Scientist: The target is dihydrolipoyllysine succinyltransferase, with this sequence: MSVEIKVPKISEEGKSGVIIRWYRNEGDQVKEGEEICEVMIEKTTLRITAPSSGTLKIVKKDNDEIEEEEVIGFIES

The starting antibody Fv, numbered sequentially along each chain, is: VH: EVQLLESGGGLVQPGGSLRLSCAASGLNFDGYKMTWVRQAPGKGLEWVSGIIVAVDKTYYADSVKGRFTISRDNSKNTLYLQMNSLRAEDTAVYYCAKLIRISRNGGYWGQGTLVTVSS VL: DIQMTQSPSSLSASVGDRVTITCRSSQGISNYLAWYQQKPEKAPQSLIYAASNLASGVPSRFSGSGSGTDFTLTISNLQPEDFATYYCQQSYSSPPTFGGGTKVEIK

The predicted pose of the binder on its target:
């Protein structure tokens, strides 16, 4: 079972940003609600929480470009 | 309506410099990744450089790294490409663009400006 | 860098034909694949985003399919205005890269 980790939508415009850093590593066990990643969109830093408990799979790495609503990883259980 | 208008192209000798400009309307650069893409005569499209404006993160193709500098002036809503140490293989039409990533909010191109590098 | 291999490099077709253009990536890019149409001496124009979604104003005779590494652009019922060069572009990772283009010519 795979649950997507998405960049939050903060506008209707599809703004761009970057991954600041992941707080956890590929393959780590995480709990629902745990802060796992920090991103910056515009000049706002956002902390992303795990949408479910399970194993973290990272798709977009530290410093990669992203945009709103983009899938940046998965939680697998 | 998004409009992108390039300017600053022309004829320059090898080793010379040019600065390209891209004036935008209907699109505020501050929230987006903007790029320069070039097309040599009769050839395909080649990405040159990009900037994520809000975080001031810049990216360059290996072929131009160290010679070209992408920048912008938000008060003028204008993107720049400073091209130094120009070579014959840099001859191309240069486009300012917001490329498609994963959403419909992309695929805006200017009309291009021609740069010719020749002795 | 992700290499995009586009085929054929050119094709000849008649009005009314169905044409298929393929694009293959050197690694998985999910659905981060766009198609552009470019007419002579004009800037490229958006055709398809996210592998299969039509850009605004694009006729329904255009369709895109695929995910992962193999992608297809199909033009059904080819029209005179469709004779152009078509490029695929990945946006999965930096730098974005383009296929070599497919020129669709009148037979």
């Amino acid at each position: 079972m795979s649950v997507e980790i998405k960049v939050p939508k903060i506008s209707e415009e599809g703004k761009s940003g970057v991954i600041i850093r992941w707080y956890r590593n590929e393959g780590d066990q995480v709990k629902e609600g745990e802060e796992i990643c920090e991103v910056m969109i515009e000049k706002t830093t956002l902390r992303i929480t795990a949408p479910s408990s399970g194993t973290l799979k990272i798709v977009k790495k530290d410093n990669d470009e992203i945009e709103e609503e983009e899938v940046i990883g998965f939680i697998e259980s | 309506e998004v409009q992108l208008l390039e300017s600053g192209g022309g004829l320059v000798q090898p080793g010379g410099s040019l600065r390209l400009s891209c004036a935008a309307s209907g699109l505020n650069f501050d929230g987006y990744k903007m790029t320069w893409v070039r097309q040599a005569p009769g050839k395909g499209l080649e990405w040159v450089s990009g900037i994520i404006v809000a975080v001031d993160k810049t990216y360059y193709a290996d072929s131009v790294k160290g010679r070209f500098t992408i920048s912008r002036d938000n008060s003028k809503n204008t993107l720049y490409l400073q091209m130094n140490s120009l070579r014959a293989e840099d001859t191309a039409v240069y486009y300012c663009a917001k490329l498609i990533r994963i959403s419909r909010n992309g695929g805006y191109w200017g009309q291009g400006t021609l740069v010719t590098v020749s002795s | 860098d992700i290499q995009m291999t586009q085929s054929p490099s050119s094709l000849s077709a008649s009005v009314g034909d169905r044409v298929t253009i393929t694009c293959r990536s050197s690694q998985g890019i999910s659905n981060y694949l766009a198609w552009y149409q470019q007419k002579p001496e004009k800037a490229p124009q958006s055709l398809i985003y996210a592998a299969s979604n039509l850009a605004s104003g694009v006729p329904s005779r255009f369709s895109g399919s695929g995910s992962g590494t193999d992608f297809t652009l199909t033009i059904s019922n080819l029209q005179p205005e469709d004779f152009a060069t078509y490029y695929c572009q990945q946006s999965y990772s930096s730098p974005p890269t383009f296929g070599g283009g497919t020129k669709v010519e009148i037979k």

Colleague: Every structure and binding outcome here is a computed prediction, and nothing is measured.

Scientist: What happens with light-chain Ser94His? The serine only grazes target Glu65.

Colleague: Predicted binding is unchanged, so the starting design remains the running best. Histidine stays just as peripheral, which probably explains it.

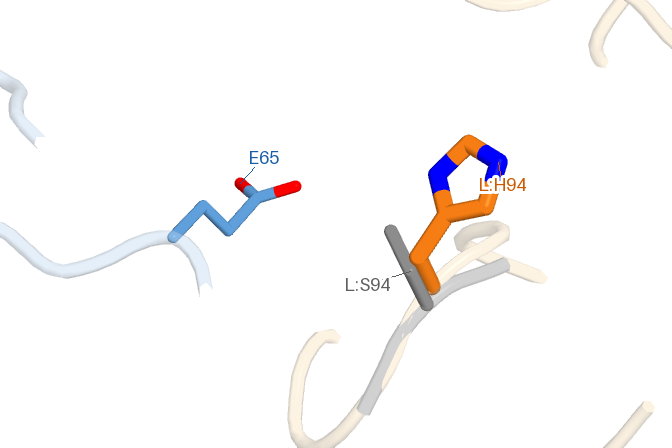
Light-chain Ser94His beside target Glu65, with the old side chain gray, the new one orange and target residues blue. Each close-up shows one of several predicted models, with close polar atoms joined by dashes; a bond that most other predictions lack is treated as absent in the text.

Scientist: And heavy-chain Tyr32Gln/Val55Ser? Tyr32 lies against target Glu13 and Lys15, hydrogen-bonding to the Glu13 backbone, while Val55 rests on target Val18 and Met40.

Colleague: Predicted binding is weaker. The pose moves, with Gln32 hydrogen-bonding to target Ser16 and Ser55 to target Asn63. These bonds apparently cannot make up for the lost aromatic and hydrophobic packing.

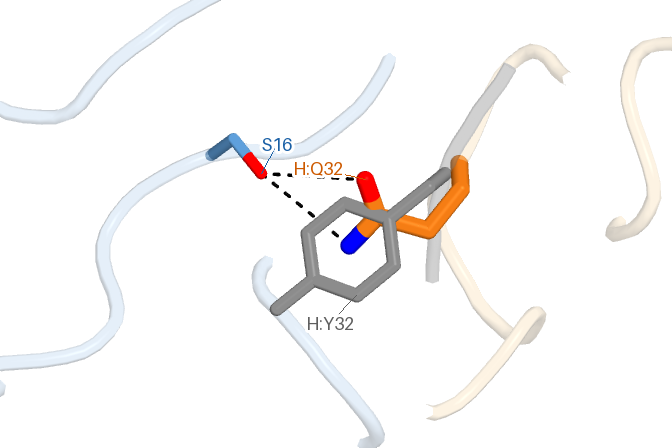
Heavy-chain Tyr32Gln near target Ser16, with the old binder overlaid on the new pose.

Scientist: What about heavy-chain Ile52Leu/Val53Pro? Ile52 touches target Glu65, and Val53 has no lasting contact.

Colleague: The pair is predicted to be tolerated, but isn't kept. Leucine, similar in size and hydrophobicity, preserves the contact, and proline reaches target Ser16 without evident benefit.

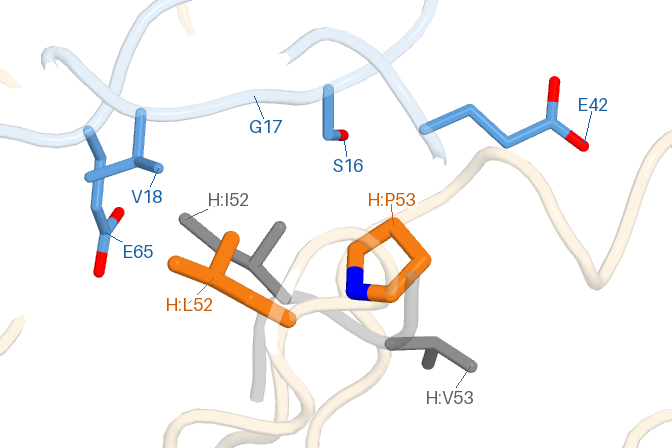
Heavy-chain Ile52Leu/Val53Pro with target Ser16, Gly17, Val18, Glu42 and Glu65.

Scientist: How does heavy-chain Val55Met/Arg101Tyr fare? Val55 covers that hydrophobic patch, and Arg101 forms salt bridges with target Glu65 and Glu70, near target Lys60.

Colleague: It is a poorer predicted binder. No reliable pose emerges, so new contacts can't be read. Removing a positive charge between glutamates is a plausible cause, though methionine could contribute.

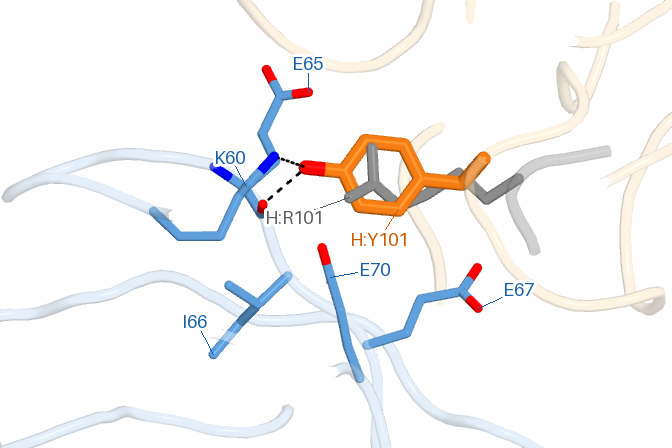
Heavy-chain Arg101Tyr with target Lys60, Glu65, Ile66, Glu67 and Glu70.

Scientist: Take heavy-chain Val55Ile with light-chain Tyr92His. Val55 meets target Val18 and Met40, and the Tyr92 backbone hydrogen-bonds to target Lys60.

Colleague: Predicted binding is about the same, and the running best stands. Isoleucine still touches target Val18, likely preserving enough hydrophobic contact, while His92 only brushes target Lys60.

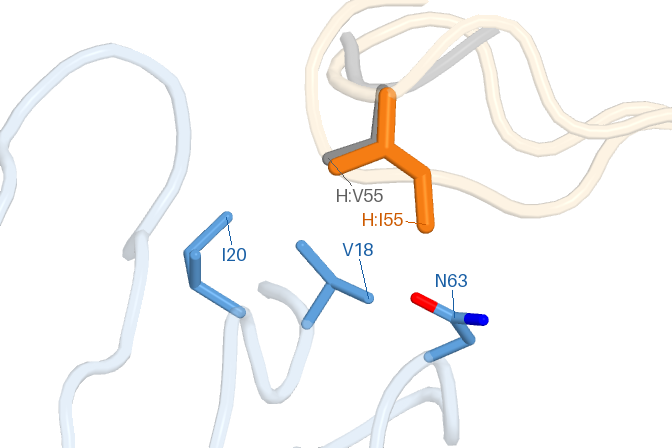
Heavy-chain Val55Ile with target Val18, Ile20 and Asn63, the old binder overlaid on the new pose.

Scientist: And heavy-chain Ile52His/Ser103His? Ile52 sits against target Glu65, and Ser103 hardly reaches target Glu67.

Colleague: Together they are expected to hurt. Yet His52 adds contact with target Ser16, Gly17 and Val18, and the His103 backbone hydrogen-bonds to target Glu67. The contacts don't explain the decline.

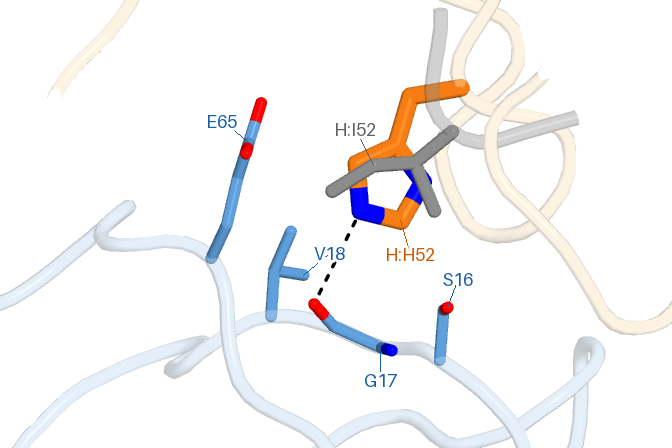
Heavy-chain Ile52His with target Ser16, Gly17, Val18 and Glu65.

Scientist: What does heavy-chain Tyr59Lys do? The tyrosine skims target Asn63.

Colleague: It leaves predicted binding unchanged and is set aside. Lysine finds no steady partner, suggesting that extra positive charge needs to be well placed.

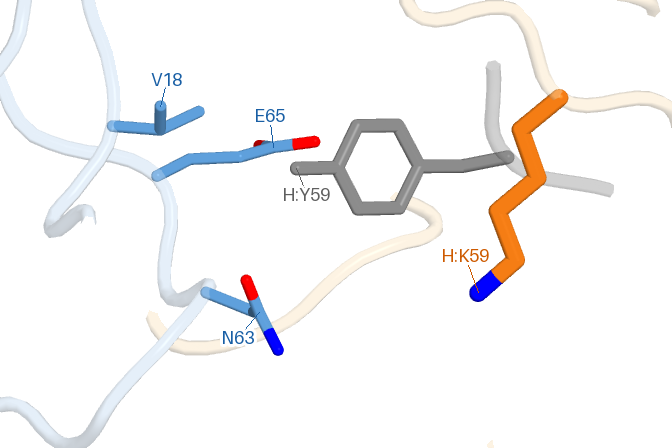
Heavy-chain Tyr59Lys with target Val18, Asn63 and Glu65.

Scientist: How about heavy-chain Tyr32Arg/Ile102Lys? Tyr32 contacts target Glu13 and Lys15, and Ile102 leans on target Glu67.

Colleague: Predicted binding is reduced. Arg32 forms a salt bridge with target Glu42, and Lys102 contacts target Glu67 and Glu70. But the binder shifts, losing the hydrogen bond from heavy-chain Gly31 to target Ser16 and the salt bridge from heavy-chain Lys33 to target Glu65. The new charges may favor a less suitable pose.

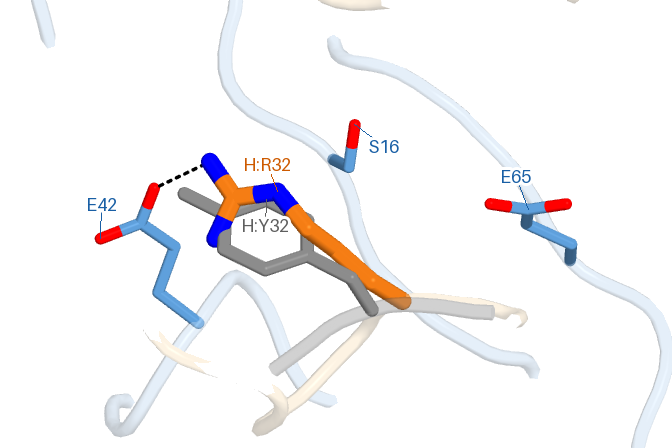
Heavy-chain Tyr32Arg with target Ser16, Glu42 and Glu65, the old binder overlaid on the new pose.

Scientist: And heavy-chain Gly31Ala? The glycine makes that backbone-to-backbone bond with target Ser16.

Colleague: Predicted binding holds level, so glycine stays. Ala31 touches target Glu42 instead, and heavy-chain Lys33 loses its salt bridge. Neither that bridge nor the backbone bond seems indispensable.

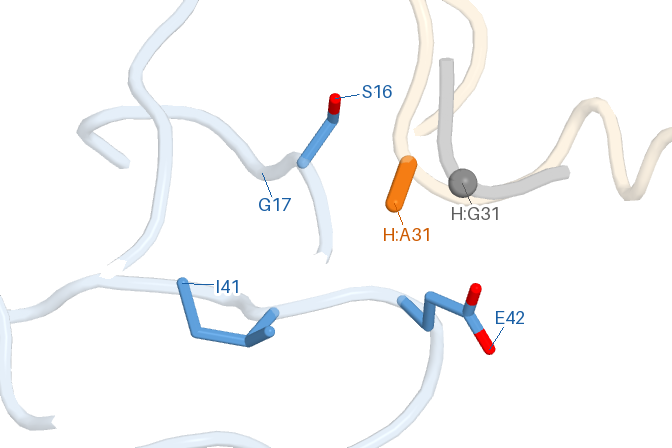
Heavy-chain Gly31Ala with target Ser16, Gly17, Ile41 and Glu42, the old binder overlaid on the new pose.

Scientist: What comes of heavy-chain Arg101Lys? Arginine bridges target Glu65 and Glu70 and hydrogen-bonds to the Glu65 backbone.

Colleague: Predicted binding is improved, making this the running best. Lysine keeps the bridge to target Glu70 and lies along target Glu65, Ile66 and Glu67. Heavy-chain Lys98 and Ser103 also engage target Glu67. The slimmer cation may let the loop settle better against this acidic stretch.

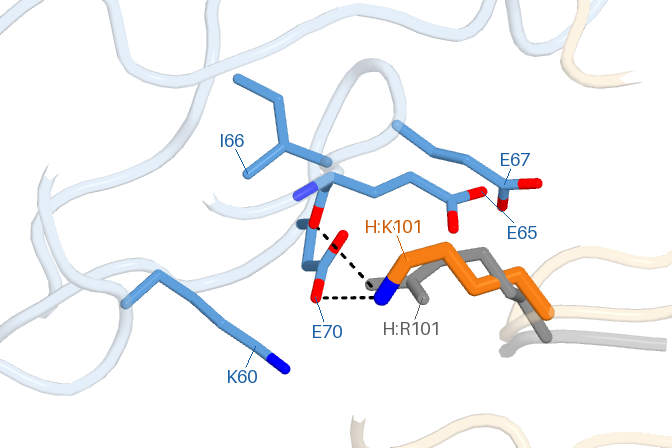
Heavy-chain Arg101Lys with target Lys60, Glu65, Ile66, Glu67 and Glu70.

Scientist: From there, what about heavy-chain Lys98Met with light-chain Tyr92Asn? Lys98 has that salt bridge to target Glu67, and the Tyr92 backbone bonds to target Lys60.

Colleague: Predicted binding is far weaker. Asn92 keeps the backbone bond, but Met98 has no stable contact, and light-chain Tyr32 loses its hydrogen bond to target Glu70. The missing charge is a likely cause, though this round doesn't isolate it.

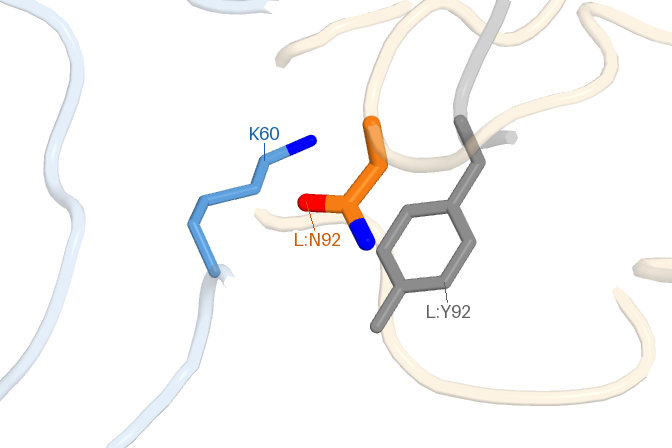
Light-chain Tyr92Asn beside target Lys60.

Scientist: And heavy-chain Asp30Gly/Lys101Tyr? Asp30 forms a salt bridge with target Lys43, and Lys101 with target Glu70.

Colleague: That is predicted to be highly damaging. Tyr101 hydrogen-bonds to target Lys60, Glu65 and Glu70, but both salt bridges vanish and the pose changes. Neutral hydrogen bonds may substitute poorly for charge here, although the more flexible Gly30 could also matter.

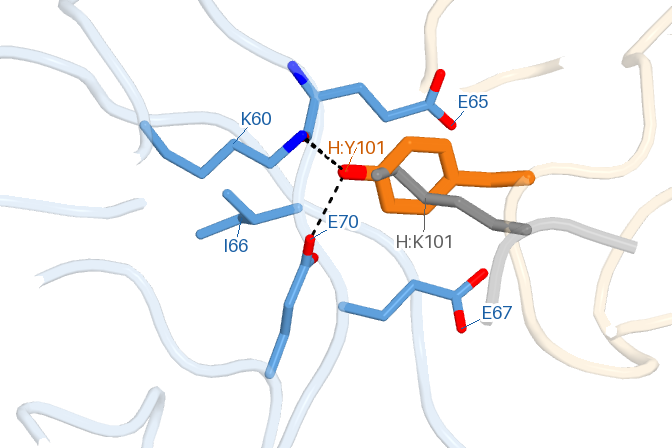
Heavy-chain Lys101Tyr with target Lys60, Glu65, Ile66, Glu67 and Glu70.

Scientist: What of heavy-chain Ile102His? The isoleucine now rests against target Glu70.

Colleague: It gives a poorer predicted binder. Histidine loses that contact and only grazes target Glu67. Since lysine here was also in an unfavorable pair, isoleucine's branched, nonpolar shape may fit best.

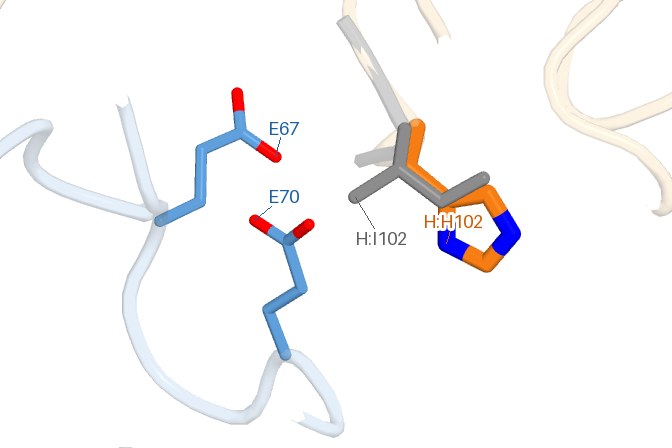
Heavy-chain Ile102His with target Glu67 and Glu70.

Scientist: How does heavy-chain Tyr32His/Val53Met do? Tyr32 hydrogen-bonds to target Glu13 and touches target Lys15, while Val53 has no consistent partner.

Colleague: Predicted binding is stronger, and both join the running best. His32 keeps the hydrogen bond and nestles against both target residues, while Met53 just brushes target Lys43. A compact polar ring may suit this loop better than glutamine or arginine did, but neither replacement can take sole credit.

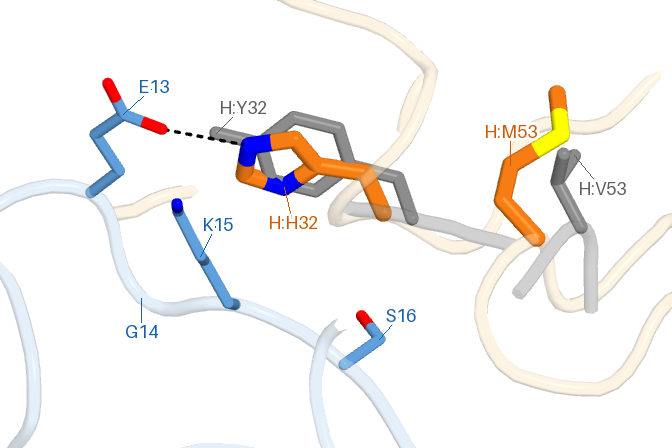
Heavy-chain Tyr32His/Val53Met with target Glu13, Gly14, Lys15 and Ser16.

Scientist: And heavy-chain Asn28Thr/Asn105Lys? Asn28 makes no steady contact, and Asn105 lies against target Glu13 and Gly14.

Colleague: The pair is expected to help and is carried forward. Thr28 hydrogen-bonds to target Glu13 and touches target Lys15. Lys105 retains asparagine's contacts and adds a salt bridge and a hydrogen bond to target Glu12. Both plausibly tighten the hold on this acidic loop.

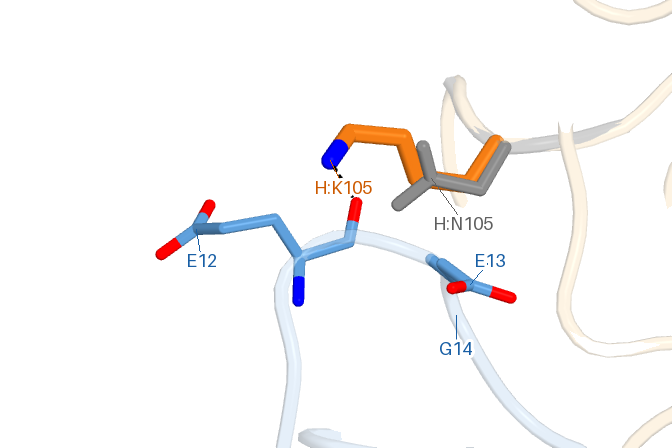
Heavy-chain Asn105Lys with target Glu12, Glu13 and Gly14.

Scientist: Which design is best overall?

Colleague: The one carrying heavy-chain Asn28Thr/Tyr32His/Val53Met/Arg101Lys/Asn105Lys. It is a far better predicted binder than the start, with a confidently modelled interface: VH: EVQLLESGGGLVQPGGSLRLSCAASGLTFDGHKMTWVRQAPGKGLEWVSGIIMAVDKTYYADSVKGRFTISRDNSKNTLYLQMNSLRAEDTAVYYCAKLIKISRKGGYWGQGTLVTVSS VL: DIQMTQSPSSLSASVGDRVTITCRSSQGISNYLAWYQQKPEKAPQSLIYAASNLASGVPSRFSGSGSGTDFTLTISNLQPEDFATYYCQQSYSSPPTFGGGTKVEIK

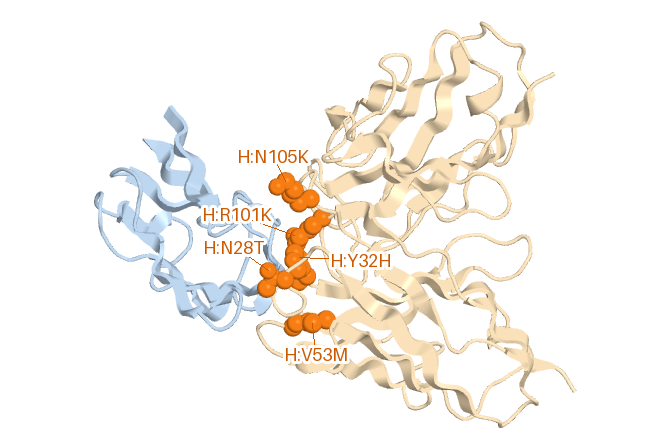
The final complex, with the target pale blue, the binder pale orange and side chains that differ from the start as orange spheres.

Scientist: So what does this target want from a binder?

Colleague: The predictions favor well-placed lysines facing its acidic patches: heavy-chain Lys101 at target Glu70, Lys33 at target Glu65, and Lys98 and Lys105 along the target's Glu12 to Gly14 loop. Compact hydrogen-bonding side chains, heavy-chain Thr28 and His32, suit target Glu13, while heavy-chain Ser103 bonds to target Glu67 and light-chain Tyr32 to target Glu70. Branched hydrophobic residues suit heavy-chain 52 and 55, over target Val18, and heavy-chain 102.

They disfavor histidine at heavy-chain 102. On the evidence of paired replacements only, also avoid uncharged residues at heavy-chain 98 and 101, and long, flexible ones at heavy-chain 32. Extra charge or contacts alone aren't expected to help, especially if they displace the pose.